# A nanobody against an RRM domain

The starting design is a 119-residue nanobody (VHH), modelled against an RRM domain-containing protein from Osteoglossocephalai. Both chains are numbered sequentially, with no antibody numbering scheme.

Target: MNSNTHVIQVTNVSPSTTSEQMRTLFGFLGTIEELKLFPPDDSPLPVTSRVCFVKFLEAESVGVSQHLTNTVFVDRALIVVPFAEAKQPARVACS

Starting design: QVQLVESGGGLVQAGGTLKLSCAASGSISSFFIMAWYRQAPGKQRELVASILRSGTTYYADSVKGRFTISKDNAENTLYLRMNSLKPEDTAVYYCKALDDSRDDHPVYWGQGTQVTVSS

Computed backbone of the complex, before any changes:
Amino acid sequence: MNSNTHVIQVTNVSPSTTSEQMRTLFGFLGTIEELKLFPPDDSPLPVTSRVCFVKFLEAESVGVSQHLTNTVFVDRALIVVPFAEAKQPARVACS
Amino acid sequence: QVQLVESGGGLVQAGGTLKLSCAASGSISSFFIMAWYRQAPGKQRELVASILRSGTTYYADSVKGRFTISKDNAENTLYLRMNSLKPEDTAVYYCKALDDSRDDHPVYWGQGTQVTVSS
């Protein structure tokens, strides 16, 4: 399976996991341009899991990151998949 | 708390080979990931190569095909074999690890070892 994206989606993330922990982990696999964790670290929402999106400088990091799928981090196994990047310029151009 | 100590740096001519070692004071078998970083004068520290507990490796494009990361769990040592060295590889090389044996997943850094490649 090939991916032309620079973004991964990480699911099954423990609600105890912080954006800093995610940045530390995935920073070993490439240079991170952007990272977003939902809900954010300071959210009061009671959730059973979190979702993290990581944009890497290099597309190769997407492939390497997928090898973290089924790795227990904090208290549960991560699921790491490529995520198609939004076409930000296309949305702006259409409006 | 684990200490990481790099060795094997030195002065080498372009085209040469060096092997860096990073000795850990404790077990490395429980680390999620270990990596080599480098910092050239006036530049930010950059990831060079990493190795997952599973043995899967990542290499920065600038070193791919020339450098090999490996580890020996029995010796608690991470290695970086650097072939076909170029002047642009000149930097301080650092070992980094992410520990899985504790709930706070601490990060360990080595002190660095200097690699200088003369043309």

The binder covers a largely hydrophobic surface. Its I33, A35, K96 and L98 gather around the target's F28, while its L52, T56 and Y58 lie along the target helix carrying V64, H67 and L68. Binder residues F32 and H105 reach the target's F73, on a nearby strand.

All structures and outcomes here come from computational prediction and scoring of the interface, with nothing measured. Each step is compared with the working design, the best one up to that point.

## CDR1 and CDR3 at the target's two phenylalanines

Step 1 is H105A, in CDR3, where the histidine packs against the target's F73. Is the variant predicted to bind more tightly or more loosely than the working design?

Result: Far more loosely, and the change is dropped. No reliable pose emerges. Alanine cannot reach as far as an imidazole ring, so the contact with F73 probably helps seat the loop.

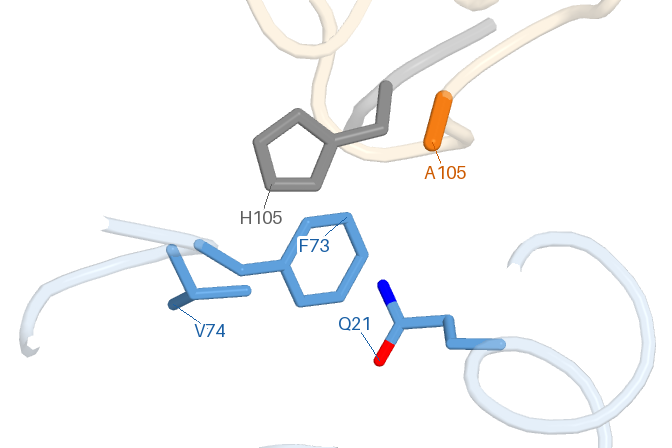
H105A beside target residues Q21, F73 and V74, with the old side chain gray, the new one orange and the target's residues blue. Dashes in these pictures mark polar contacts in a single prediction; a bond that most other predictions lack is treated as absent in the text.

Step 2 is A35Q, in CDR1, where the alanine rests on the target's F28. Should we class it as enhancing, reducing or neutral for predicted affinity?

Result: Strongly reducing, so A35 stays. The binder has no dependable placement. A polar amide pressed against an aromatic ring may find no partners for its hydrogen bonds.

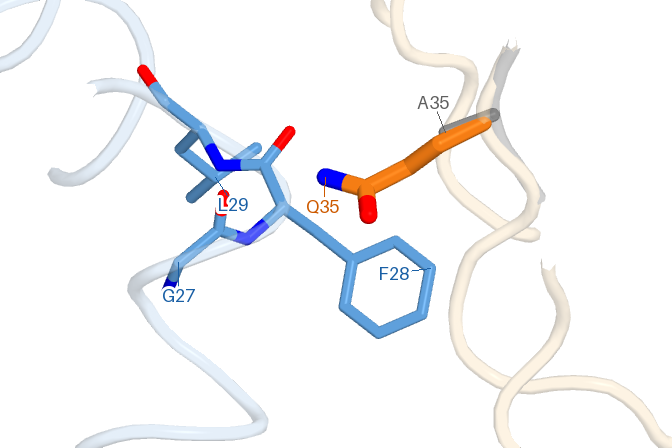
A35Q overlaid on the earlier pose, with target residues G27, F28 and L29.

Step 3 is A35I, replacing the same alanine against the target's F28. Is it fair to say that this variant outperforms the working design?

Result: Yes, it is predicted to bind better, and it becomes the working design. I35 packs on F28 and the pose shifts, bringing the binder's F32 onto the target's L25, L68 and V72. The binder's I33 and L47 lose the target's L29, and its Y37 loses a hydrogen bond to the backbone of the target's G27. The added hydrophobic packing apparently outweighs those losses.

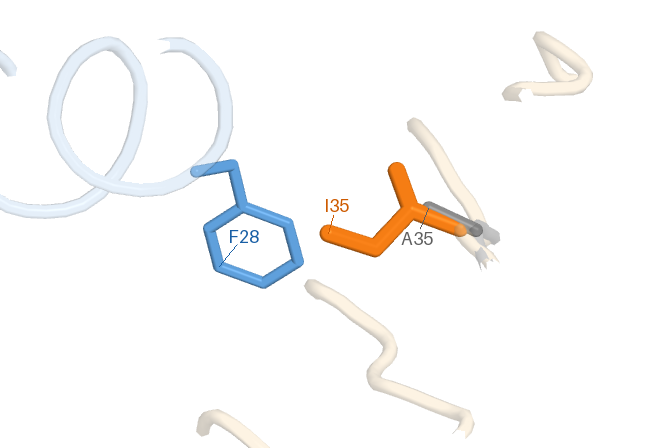
A35I at the target's F28, with the old binder overlaid on the new pose.

Step 4 is F32W. This CDR1 phenylalanine now touches the target's L25, L68, T71, V72 and F73. Does tryptophan tighten or loosen the modelled binding?

Result: It loosens it greatly, and F32 is kept. The complex cannot be placed with confidence. The site seems closely fitted to a phenyl ring, with little room for an indole.

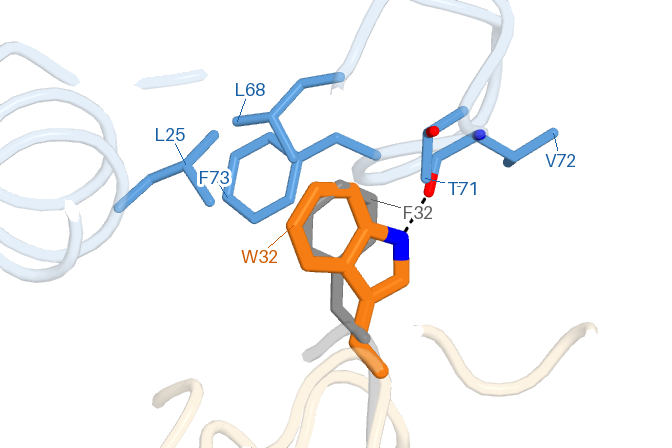
F32W among target residues L25, L68, T71, V72 and F73.

## CDR2 and the hydrophobic center

Step 5 is R53L, in CDR2. In the current pose, the arginine hydrogen-bonds to the backbone of the target's V72. Does computed affinity rise, fall or hold?

Result: It falls steeply, so R53 remains. No trustworthy pose is found. A leucine side chain cannot donate a hydrogen bond, and this strand edge probably favors a long polar partner.

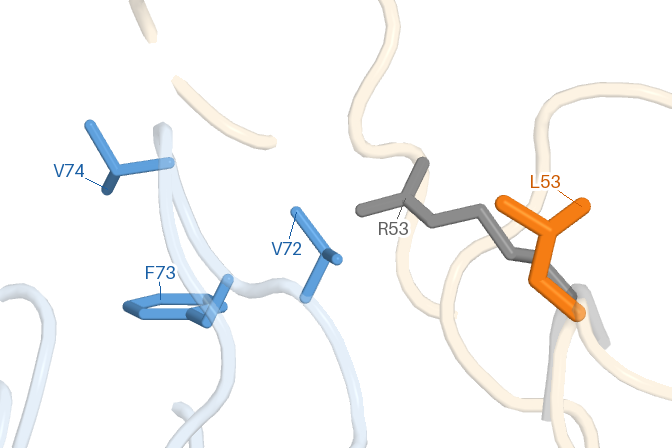
R53L near target residues V72, F73 and V74.

Step 6 pairs I33Y with L52W. The binder's I33 packs on the target's F28, and its L52 on the target's H67, L68 and T71. Does the pair beat the working design?

Result: No, predicted binding is much worse, and neither change is kept. The pose becomes uncertain. Two large aromatics may overcrowd the interface, though we cannot tell how much each contributes.

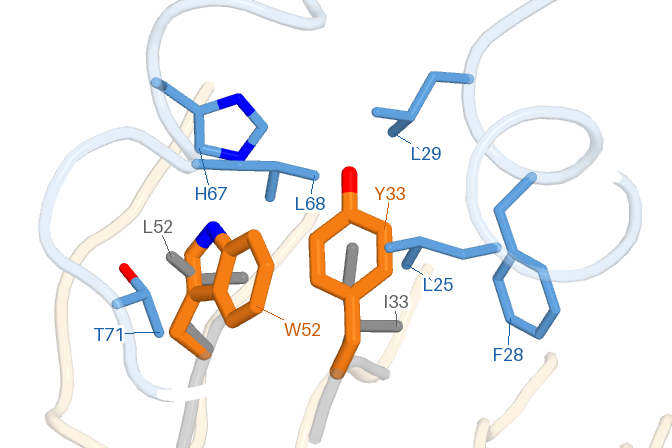
I33Y and L52W overlaid on the earlier pose, with target residues L25, F28, L29, H67, L68 and T71.

Step 7 is L98A, in CDR3, where the leucine lies against the target's L25 and F28. Should we expect tighter or looser binding?

Result: Much looser binding is predicted, and L98 stays. The variant finds no convincing pose. Trimming leucine to alanine probably leaves a gap in the hydrophobic center.

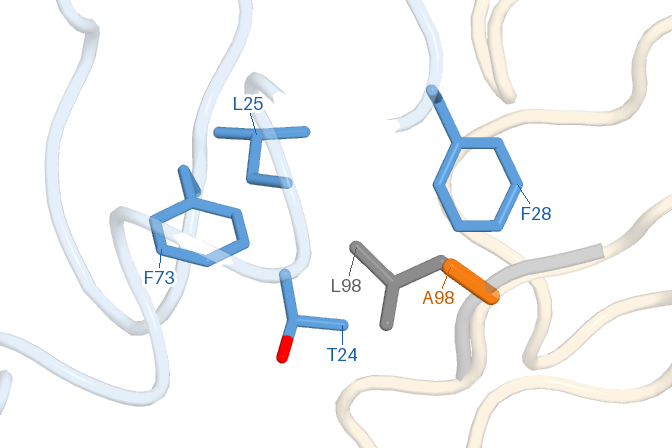
L98A overlaid on the earlier pose, with target residues T24, L25, F28 and F73.

Step 8 is F32D, returning to the ring that contacts the target's L25, L68, T71, V72 and F73. Is its predicted effect on affinity enhancing, reducing or neutral?

Result: Sharply reducing, and the change is discarded. No reliable complex forms in the model. Aspartate removes the ring and brings charge into mostly nonpolar surroundings. Together with F32W, this suggests that both shape and hydrophobicity matter here.

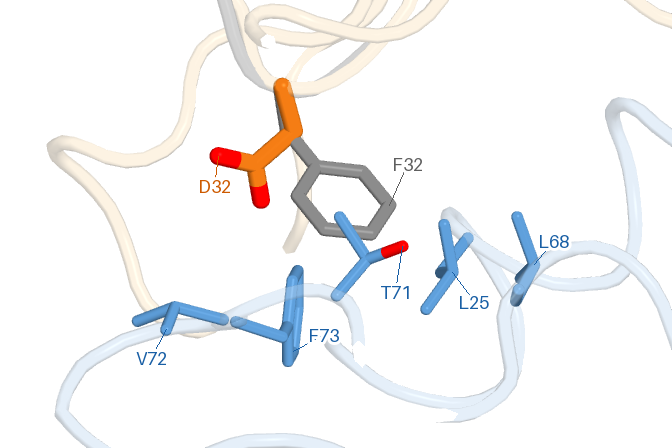
F32D overlaid on the earlier pose, with target residues L25, L68, T71, V72 and F73.

Step 9 is S50L, in CDR2, where the serine currently hydrogen-bonds to the target's H67. Does this variant outperform the working design?

Result: Yes, its predicted binding is better, and L50 is carried forward alongside I35. The leucine only grazes the target's L29 and V64. Elsewhere, the binder's Y37 gains a hydrogen bond to the backbone of the target's F28, and its L47 regains the target's L29. A nonpolar side chain seems to suit this patch, though some of the benefit may come through those neighbors.

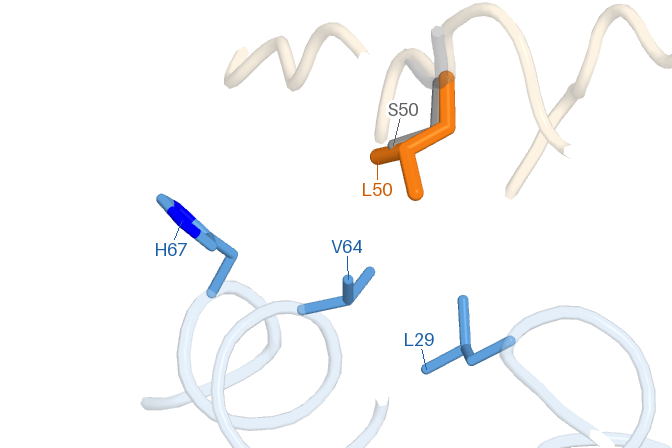
S50L with target residues L29, V64 and H67.

## The strand edge and the surroundings of the target's F28

Step 10 combines R53Q and D100L. The binder's R53 packs on the target's T71 and hydrogen-bonds to the backbone of its V72. In CDR3, D100 packs on the target's F73 and hydrogen-bonds to the backbone of its V74. Is the modelled grip tighter or looser?

Result: Far looser, and both changes are dropped. Q53 makes no lasting contact with the target, while L100 keeps the packing on F73 without the hydrogen bond. Losing both polar links is a plausible cause, but their shares cannot be separated.

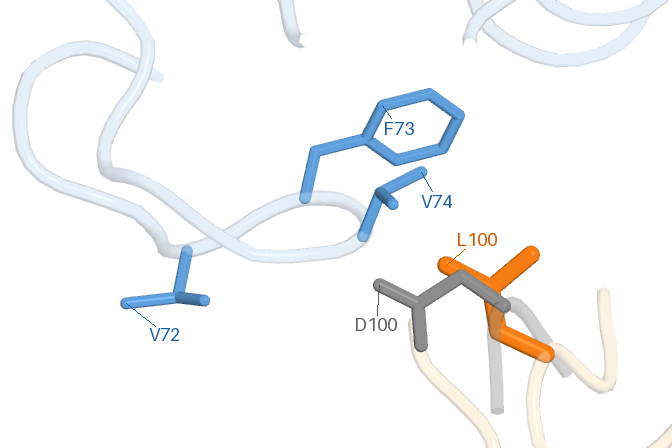
D100L with target residues V72, F73 and V74.

Step 11 is A97L, at a CDR3 alanine that just brushes the target's F28. How should we classify its effect on predicted affinity?

Result: Strongly reducing, so A97 stays. There is no dependable pose, and so slight a contact does not explain the loss. Leucine may disturb the nanobody's own packing at the base of the loop.

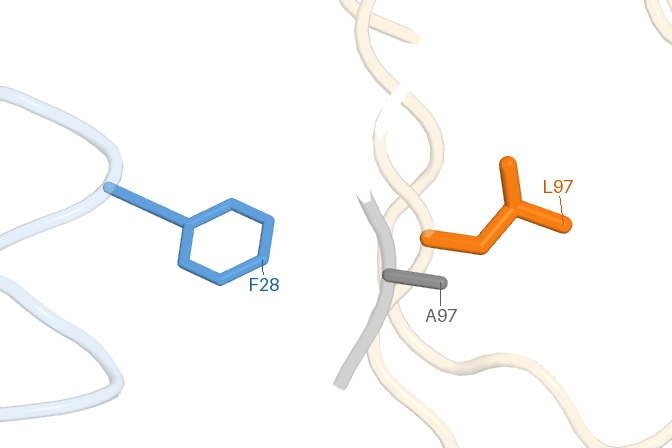
A97L near the target's F28.

Step 12 is I33S, in CDR1, where the isoleucine packs on the target's F28. Does serine improve on the working design?

Result: No, it is predicted to bind far worse, and I33 is retained. S33 hardly reaches F28. A small polar side chain probably leaves part of the ring uncovered.

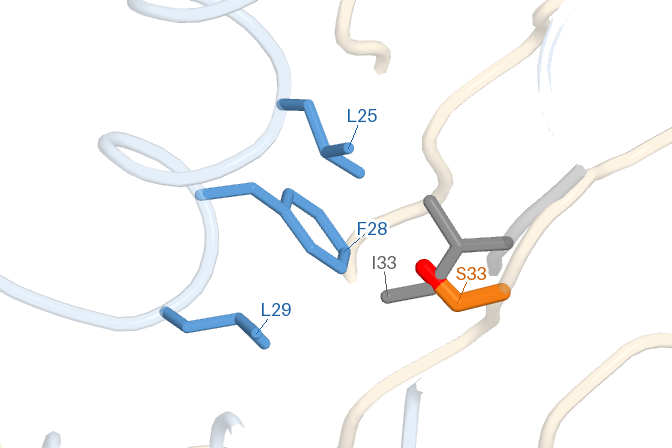
I33S with target residues L25, F28 and L29.

Step 13 is D104F, at a CDR3 aspartate in faint contact with the target's Q21. Does the prediction show tighter or looser binding?

Result: Much looser, and D104 is kept. The binder's placement becomes unreliable. The contacts offer little explanation, though aspartate may help shape the loop that presents the binder's H105.

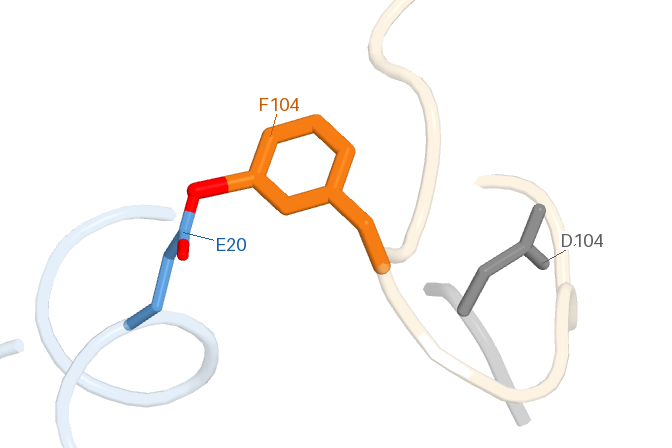
D104F near the target's E20.

## Along the target's H67 helix and V74 loop

Step 14 brings together I35V and L50F. The binder's I35 packs on the target's F28, and its L50 lightly touches the target's L29 and V64. Is the pair enhancing, reducing or neutral for computed affinity?

Result: Enhancing, and this becomes the working design. V35 still packs on F28, while F50 lies against the target's L29, V64, H67 and L68. The binder's L47 loses its contact with L29. The ring plausibly fills space that leucine leaves open, but neither change is tested alone, so the gain belongs to the pair.

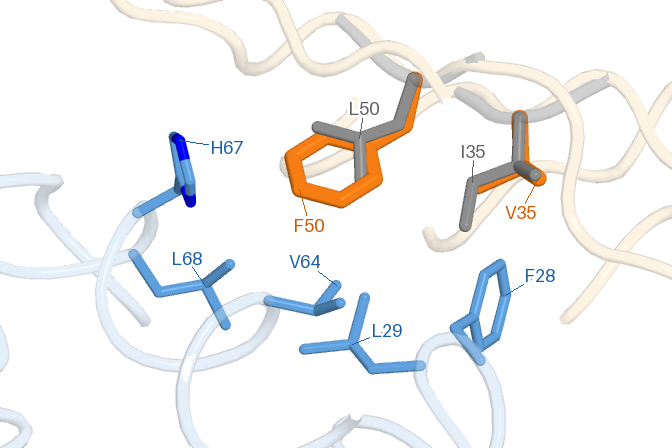
I35V and L50F with target residues F28, L29, V64, H67 and L68.

Step 15 is D100Y, replacing the aspartate that packs on the target's F73 and hydrogen-bonds to the backbone of its V74. Can we say it outperforms the working design?

Result: No, predicted binding is far weaker, and D100 stays. Y100 packs on both F73 and V74 and still makes a hydrogen bond to the V74 backbone. However, the binder's R53 loses its bond to the target's V72, and its H105 loses the target's Q21 and F73. The larger side chain seems to gain contact at its neighbors' expense.

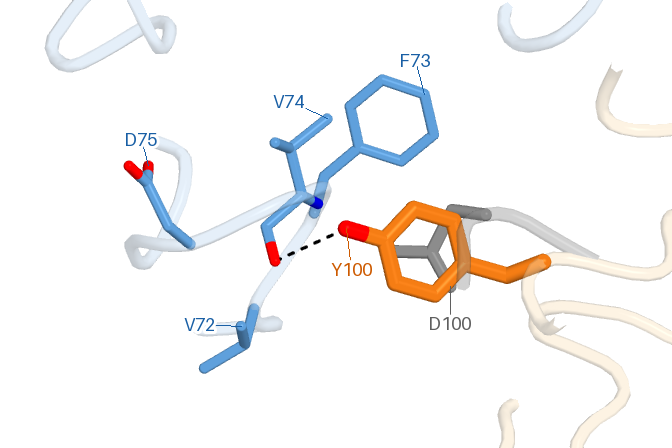
D100Y with target residues V72, F73, V74 and D75.

Step 16 pairs L52H with Y58I in CDR2. The leucine packs on the target's L68 and T71, and the tyrosine on its V64 and H67. Is binding expected to tighten or loosen?

Result: To loosen greatly, so neither change is adopted. No convincing pose appears. Added polarity at 52 and a lost ring at 58 could each weaken packing along the helix, and either or both may be responsible.

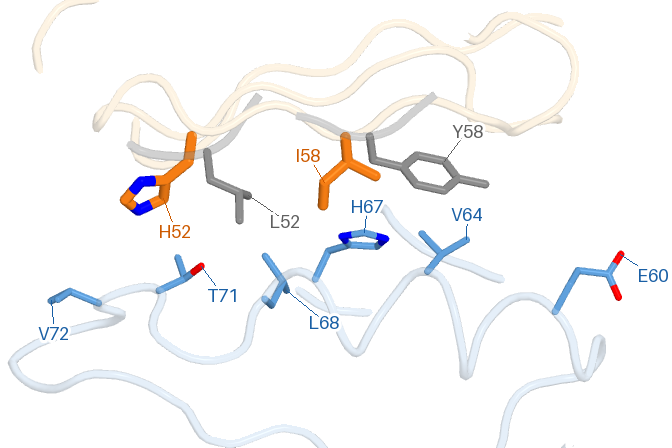
L52H and Y58I with target residues E60, V64, H67, L68, T71 and V72.

Step 17 is D100W, again at the aspartate touching the target's F73 and the backbone of its V74. Does it enhance predicted affinity, reduce it or leave it alone?

Result: It reduces it heavily, and the change is dropped. W100 only skims V74, and the pose shifts. The binder's F32 loses the target's L68 and V72, and its F50 loses the target's H67. As with tyrosine, bulk here appears to unsettle contacts elsewhere.

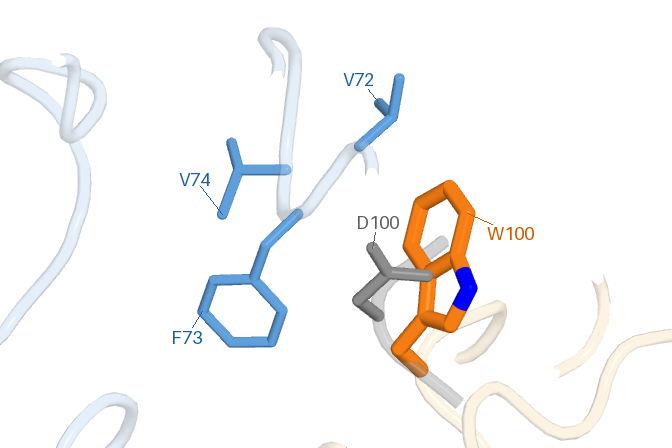
D100W with target residues V72, F73 and V74.

## What the target wants from a binder

The best design overall comes from step 14 and differs from the start by A35V and S50F. It is predicted to bind far better than the starting design, with a confidently modelled interface.

Final design: QVQLVESGGGLVQAGGTLKLSCAASGSISSFFIMVWYRQAPGKQRELVAFILRSGTTYYADSVKGRFTISKDNAENTLYLRMNSLKPEDTAVYYCKALDDSRDDHPVYWGQGTQVTVSS

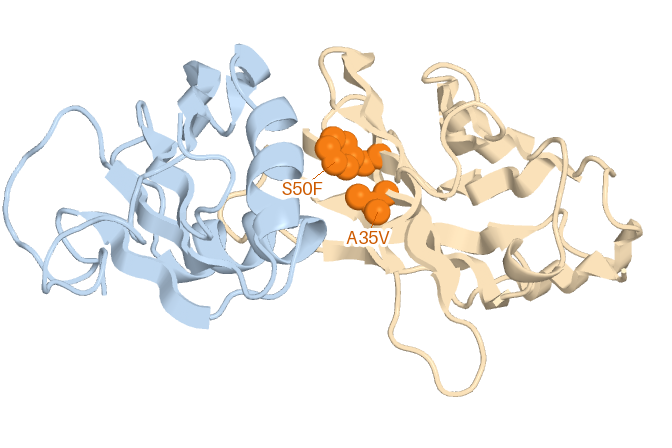
The final complex, with the target pale blue, the binder pale orange and the side chains that differ from the start as orange spheres.

The predictions favor close nonpolar packing around the target's F28. The binder supplies it with I33, L98 and a branched hydrophobic residue at 35, supported by Y37, K96 and V107. They also favor phenylalanine at binder position 32, between the target's L25, L68 and strand residues T71 to F73. Along the target's V64, H67 and L68, the preferred set is L52, Y58 and a hydrophobic residue at 50, best as phenylalanine paired with V35.

At the rim, the predictions favor polar side chains. The binder's R53 and D100 bond to the backbone of the target's V72 and V74, and its H105 lies against the target's Q21 and F73.

They argue against shrinking binder residues 33, 98 or 105, and against glutamine at 35 or aspartate at 32. Extra bulk also fares poorly at 32, 97, 100 and 104, and at 33 and 52 together. In these models, a larger side chain is worth having only where the surrounding contacts can accommodate it.